Engineer: How does the starting design, a nanobody, sit on its target, a YafO family toxin from a Marinobacter toxin-antitoxin system?

Target sequence: MVAVFTSKIIEDSMPEGQLKDLVEDFREYKSTGRRPENFGRDVAYDSDVTLKIVREEEVQHIHLKDAESNWPVRAMQFQMTSDCHLLYCPGAMNDDHYLLIAILEPDAHRLARDNNVMHRVGEMAERFRNVY

Starting nanobody: EVQLQESGGGLVQAGGSLRLSCAASGSTISGYILGWYRQAPGKQREVVAVIEDDGVAYYVDSVKGRFTISRDNAKNTVYLQMNSLKPEDTAVYYCNVRGRRGDPYNEWGKGTLVTVSS

Computed backbone of the complex, before any changes:
Amino acid sequence: MVAVFTSKIIEDSMPEGQLKDLVEDFREYKSTGRRPENFGRDVAYDSDVTLKIVREEEVQHIHLKDAESNWPVRAMQFQMTSDCHLLYCPGAMNDDHYLLIAILEPDAHRLARDNNVMHRVGEMAERFRNVY
Amino acid sequence: EVQLQESGGGLVQAGGSLRLSCAASGSTISGYILGWYRQAPGKQREVVAVIEDDGVAYYVDSVKGRFTISRDNAKNTVYLQMNSLKPEDTAVYYCNVRGRRGDPYNEWGKGTLVTVSS
């Protein structure tokens, strides 16, 4: 059964009701594969500049549809990109457990190149994955 | 092997509180991850909360802010304080002792029933 956990960072970034909706959408998505309309590309970080901890702790990101997004009806999920990213990780021992870590916005691609930001994200993922 | 026994379950009205205890015997819980899980009739067992040896806890989103897990290594006991209970919290609650990443140790309690009436 899919279990979703939230970090204090993401909890502090939005109203409780909005977070509850995001969590339910995420749970449904991982449980069934049914994509919420606002969930786009869902990939790991794997560039030449990706920190080792981010890669090793399996930090992923989902592109969230925003006002600047224009996703054609025929687009594949991989083609649905944005500058608003939901960062998350799966468990290490429980692959049906997930931690929602943060939302990077605006300009998520630039924020993801900030080593201070991404090292902190990686540390949060590592701590969660040591338990799960 | 550790042996685990839950207590503190019962019938409570919605909005009420219960405190579950899980006493461990046969081995120390020190150094292990402790958890509470629950299983409603006809459902799969699901995680509620876990707590590391250093006291850091994780909660599933549906109970965060309402439930508190704690441990007392000296008493070899893990607790779950459940506040603002809802009918959907109705389940058999199990305590769990397990290893960190890389350690396959995993033991379960026998369960205690919590029923929350509307």

Analyst: Every structure and outcome here is computed, not measured in an assay. Numbering runs sequentially along each chain, without an antibody scheme. The binder's Val47, Val50 and Tyr58 meet a largely nonpolar target patch formed by Phe5, Phe128, Val131 and Tyr132. Framework residues Asp61 and Lys64 form salt bridges with the target's Arg27 and Glu11, while CDR3 reaches the end of the helix bearing Val131. This design is our first reference.

Engineer: In the first round, does glutamine in place of the binder's Arg101 weaken the interaction?

Analyst: Yes, it is predicted to. This CDR3 arginine forms a salt bridge with the target's Glu57, hydrogen-bonds to Asn130 and lies against Ala92, Met93 and Arg129. The variant cannot be placed confidently. Glutamine is shorter and neutral, so losing the salt bridge may outweigh any relief from the nearby positive charge of Arg129.

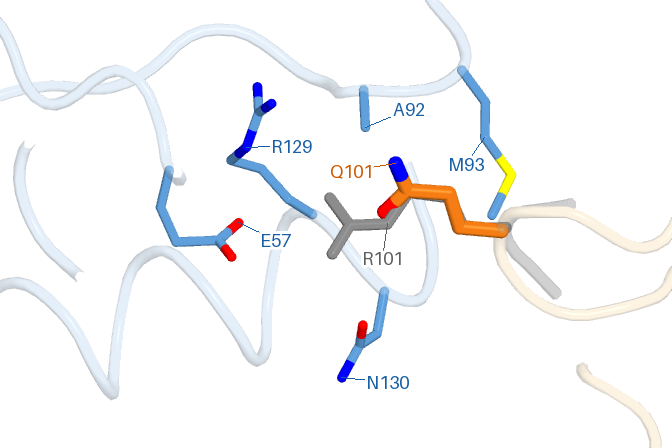
Glutamine in place of Arg101, with the old side chain gray, the new one orange and target residues Glu57, Ala92, Met93, Arg129 and Asn130 blue. The close-ups each come from a single predicted structure, whose polar contacts are dashed; the text counts only contacts that most of the models share.

Engineer: Does isoleucine in place of Arg98, also in CDR3, weaken or strengthen the association?

Analyst: It weakens the predicted association. Arg98 hydrogen-bonds to the backbone of the target's Val131, which isoleucine's side chain cannot do. That may be why the modelled arrangement becomes uncertain.

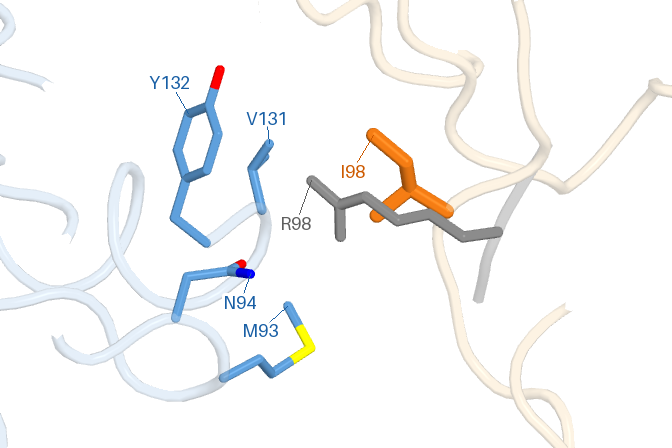
Isoleucine in place of Arg98, overlaid on the reference pose near target Met93, Val131 and Tyr132.

Engineer: Does threonine in place of Val50, in CDR2, make this a better binder?

Analyst: Yes, a far better one in the predictions. Valine rests against the target's Val131 and Tyr132. Threonine has a similar shape, stays against Tyr132 and adds a hydrogen bond to it, the likely source of the gain. Elsewhere, the binder's Val60 picks up the target's Ala3, while Tyr58 loses its contact with Arg127 and its hydrogen bond to Phe128. This becomes the reference.

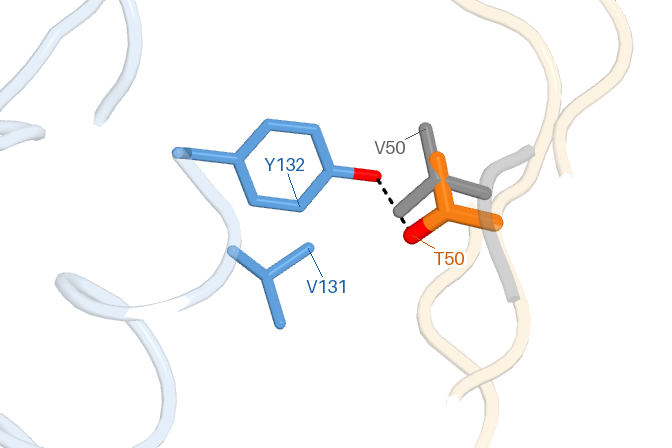
Threonine in place of Val50, beside target Val131 and Tyr132.

Engineer: Is binding worse or better with leucine in place of Arg101?

Analyst: Much worse, as modelled, and no reliable pose emerges. Leucine might suit the target's Ala92 and Met93, but its side chain can neither pair with Glu57 nor hydrogen-bond to Asn130. Nonpolar bulk alone seems insufficient.

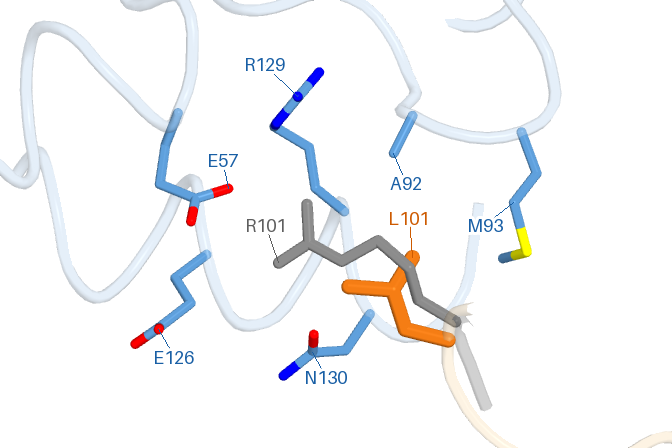
Leucine in place of Arg101, overlaid on the reference pose near target Glu57, Met93, Arg129 and Asn130.

Engineer: How's binding affected by alanine in place of Glu52, in CDR2?

Analyst: Positively, the predictions say. In the reference, Glu52 forms a salt bridge with the target's Arg127 and leans on Val131, which alanine only grazes. However, the binder's Thr50 now contacts Val131, and Tyr58 regains its hydrogen bond to the Phe128 backbone. The smaller residue may let these neighbours settle. Ala52 joins Thr50 in the reference.

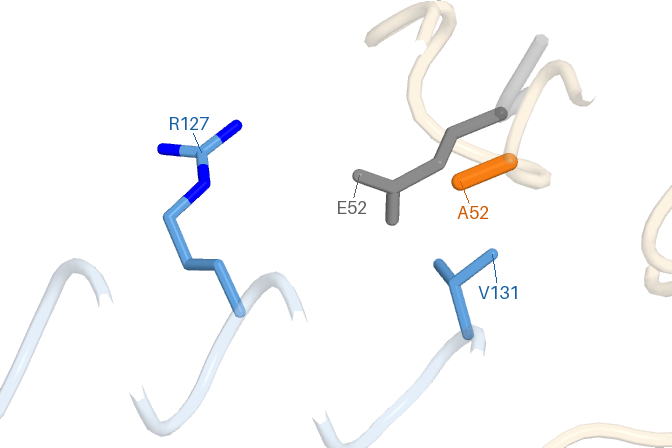
Alanine in place of Glu52, beside target Arg127 and Val131.

Engineer: Does tyrosine in place of Thr50, together with threonine in place of Tyr58, weaken the interaction?

Analyst: Yes, the computed interaction is much weaker, and the binder's position is uncertain. In the reference, Thr50 hydrogen-bonds to the target's Tyr132, while Tyr58 spreads across Phe5, Phe128, Val131 and Tyr132. The swap could crowd one site and leave a gap at the other, but this round cannot separate the effects.

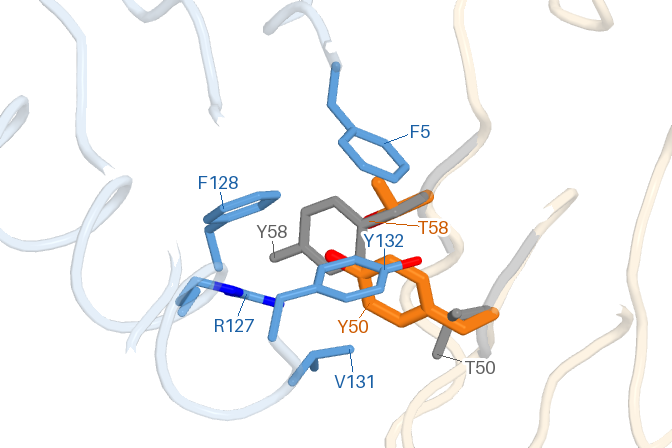
Tyrosine in place of Thr50 and threonine in place of Tyr58, overlaid on the reference pose near target Phe5, Phe128, Val131 and Tyr132.

Engineer: Does glutamine in place of Arg98 weaken or strengthen the association?

Analyst: It weakens it sharply in the model. Glutamine can donate hydrogen bonds, yet it misses the target's Val131 backbone and merely brushes Met93. The binder's Tyr58 also loses Val131, and Arg100 loses Asn130. Polarity without arginine's reach or charge appears inadequate.

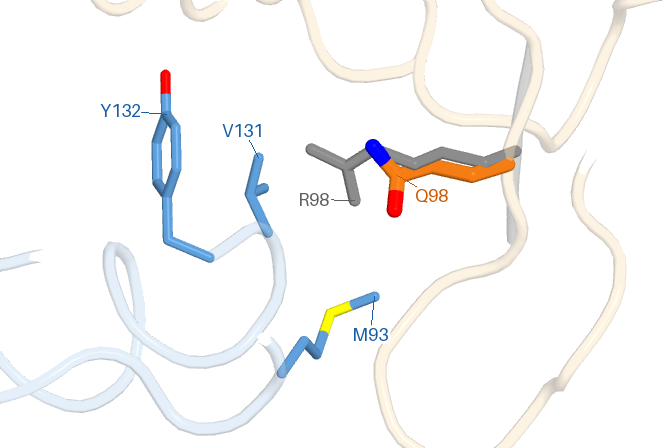
Glutamine in place of Arg98, near target Met93, Val131 and Tyr132.

Engineer: Does alanine in place of Asp54, in CDR2, make this a better binder?

Analyst: No, a far worse one by prediction, with no dependable pose. Asp54 has only a faint contact with the target's Arg127 in the reference, too little to explain this. Its negative charge may matter, or it may support the loop's shape.

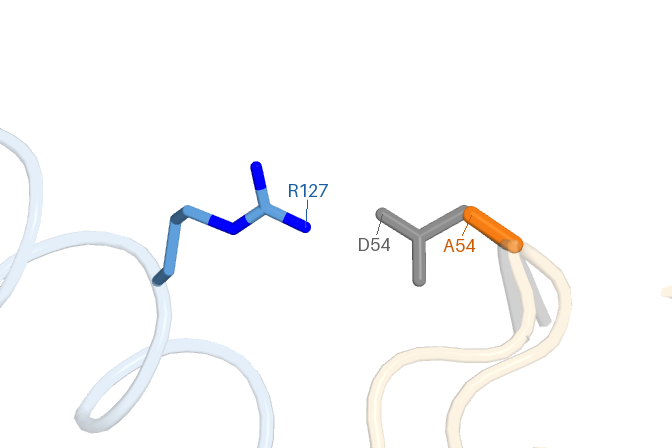
Alanine in place of Asp54, overlaid on the reference pose near target Arg127.

Engineer: Is binding worse or better with tryptophan in place of Tyr59, in CDR2?

Analyst: Predicted binding is worse. Tyrosine skims the target's Phe5, and the larger ring only skims Val4 and Phe5. The binder's Arg100 loses Asn130, but these contacts offer no clear explanation.

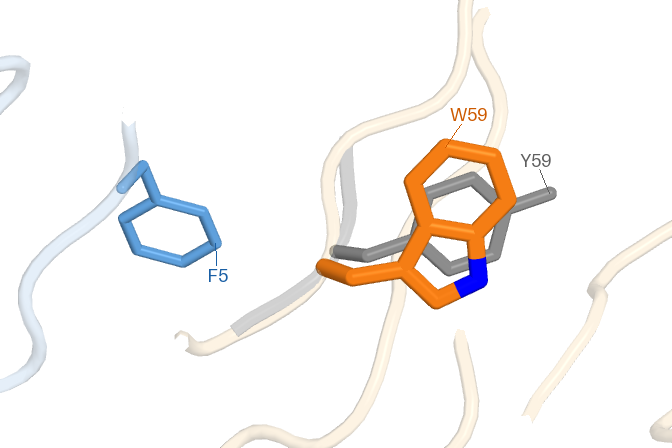
Tryptophan in place of Tyr59, beside target Phe5.

Engineer: How's binding affected by restoring valine in place of Thr50?

Analyst: Very negatively, as computed. Valine keeps the contacts with the target's Val131 and Tyr132 but cannot hydrogen-bond to Tyr132. The binder's Arg100 and Arg101 also loosen their hold on Asn130. Since the edit simply exchanges a hydroxyl for a methyl, it suggests that the hydroxyl matters.

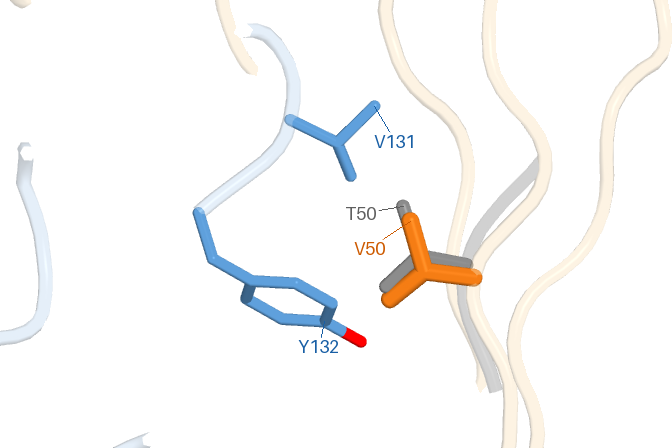
Valine in place of Thr50, beside target Val131 and Tyr132.

Engineer: Does isoleucine in place of Val56, in CDR2, weaken the interaction?

Analyst: No, the predicted interaction is essentially unaffected. Isoleucine lies against the target's Arg127, which valine hardly reaches, but that extra contact apparently adds little. The reference keeps valine.

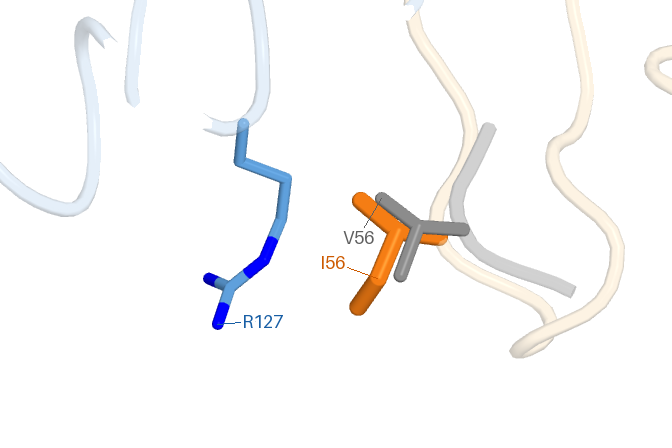
Isoleucine in place of Val56, beside target Arg127.

Engineer: Does alanine in place of Tyr58 weaken or strengthen the association?

Analyst: It greatly weakens the modelled association. Alanine still meets the target's Phe5 and Tyr132 but loses Phe128, including the backbone hydrogen bond, and Val131. The binder's Val47 also loses Tyr132, and Thr50 loses Val131, despite a new hydrogen bond from Gln44 to the target's Met1. The tyrosine seems to hold this patch together.

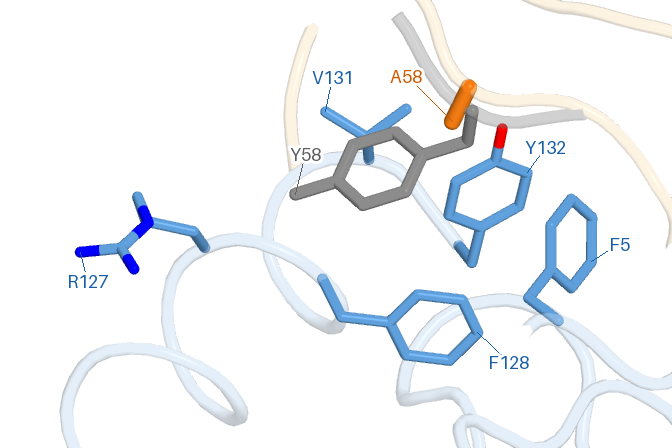
Alanine in place of Tyr58, among target Phe5, Phe128, Val131 and Tyr132.

Engineer: Do glutamate in place of Asp53 and tyrosine in place of Val56, both in CDR2, make this a better binder?

Analyst: Yes, together they are predicted to. Neither acidic residue at position 53 keeps steady contact with the target. Tyr56 lies against the target's Arg127, and aromatic rings often suit arginine's flat, charged end. Still, isoleucine made contact there without benefit, and neither edit appears alone, so the credit stays with the pair. Both enter the reference, even though the binder's Arg100 loses Asn130.

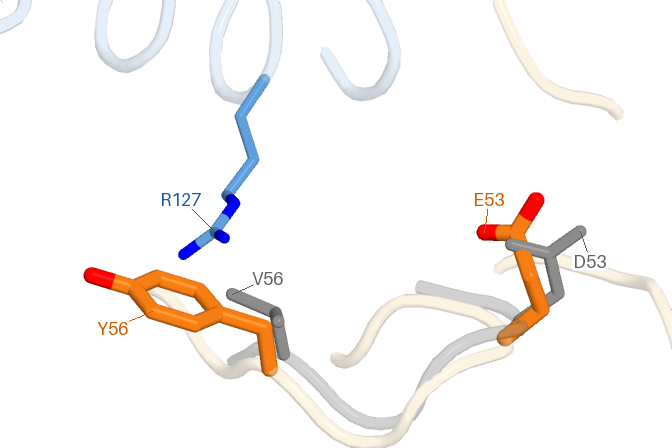
Glutamate in place of Asp53 and tyrosine in place of Val56, with target Arg127.

Engineer: On this reference, is binding worse or better with leucine in place of Arg101?

Analyst: Much worse again in the predictions, with the placement unresolved. Arginine still ties together the target's Glu57 and Asn130, and the CDR2 edits apparently cannot make up for losing it.

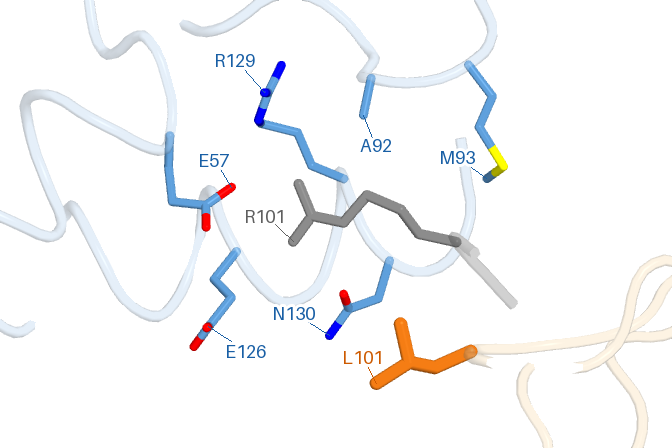
Leucine in place of Arg101, overlaid on the reference pose near target Glu57, Met93, Arg129 and Asn130.

Engineer: How's binding affected by serine in place of Arg98?

Analyst: The computed effect is strongly negative. Serine makes no lasting target contact, probably being too short to reach the Val131 backbone. The binder's Tyr58 loses Val131 and Arg101 loses Met93, and a salt bridge gained between Asp54 and the target's Arg127 does not compensate.

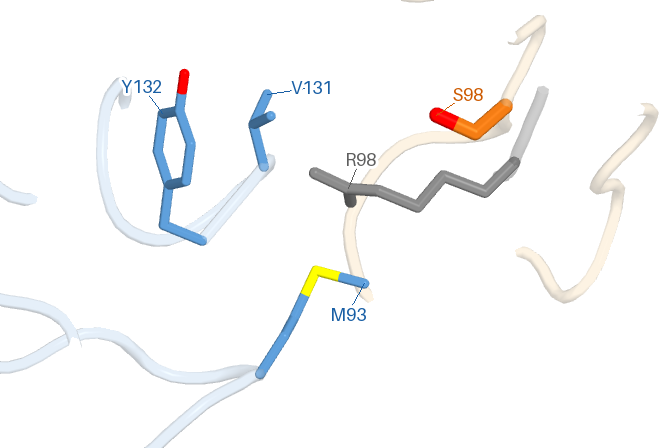
Serine in place of Arg98, near target Met93, Val131 and Tyr132.

Engineer: Which design comes out best overall?

Analyst: The one carrying Thr50, Ala52, Glu53 and Tyr56. Its predicted binding is far better than the starting design's, and its interface is modelled with confidence.

Final nanobody: EVQLQESGGGLVQAGGSLRLSCAASGSTISGYILGWYRQAPGKQREVVATIAEDGYAYYVDSVKGRFTISRDNAKNTVYLQMNSLKPEDTAVYYCNVRGRRGDPYNEWGKGTLVTVSS

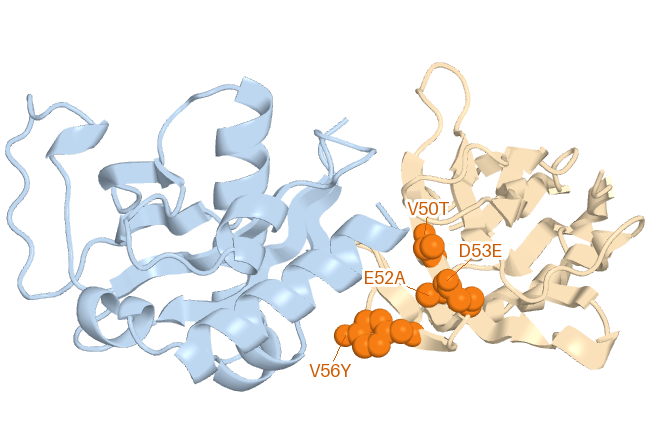
The whole final complex, with the target pale blue, the binder pale orange and side chains that differ from the start as orange spheres.

Engineer: So what does this target want from a binder?

Analyst: The predictions favor a binder that covers the target's Phe5, Phe128, Val131 and Tyr132 while satisfying nearby polar groups. That means tyrosine at binder position 58, for its broad ring and hydrogen bond, and threonine's compact hydroxyl at 50. In CDR3 they favor arginine at 98, reaching the target's Val131 backbone, and at 101, engaging Glu57 and Asn130. The binder's Val47, Asp61 and Lys64 keep their contacts, though no edit tests them.

Around the target's Arg127, they favor small alanine at binder position 52, aspartate kept at 54, and Glu53 with Tyr56 as a pair. They disfavor shorter, neutral replacements for either arginine, valine at 50, alanine at 54 or 58, swapping the residues at 50 and 58, and tryptophan at 59.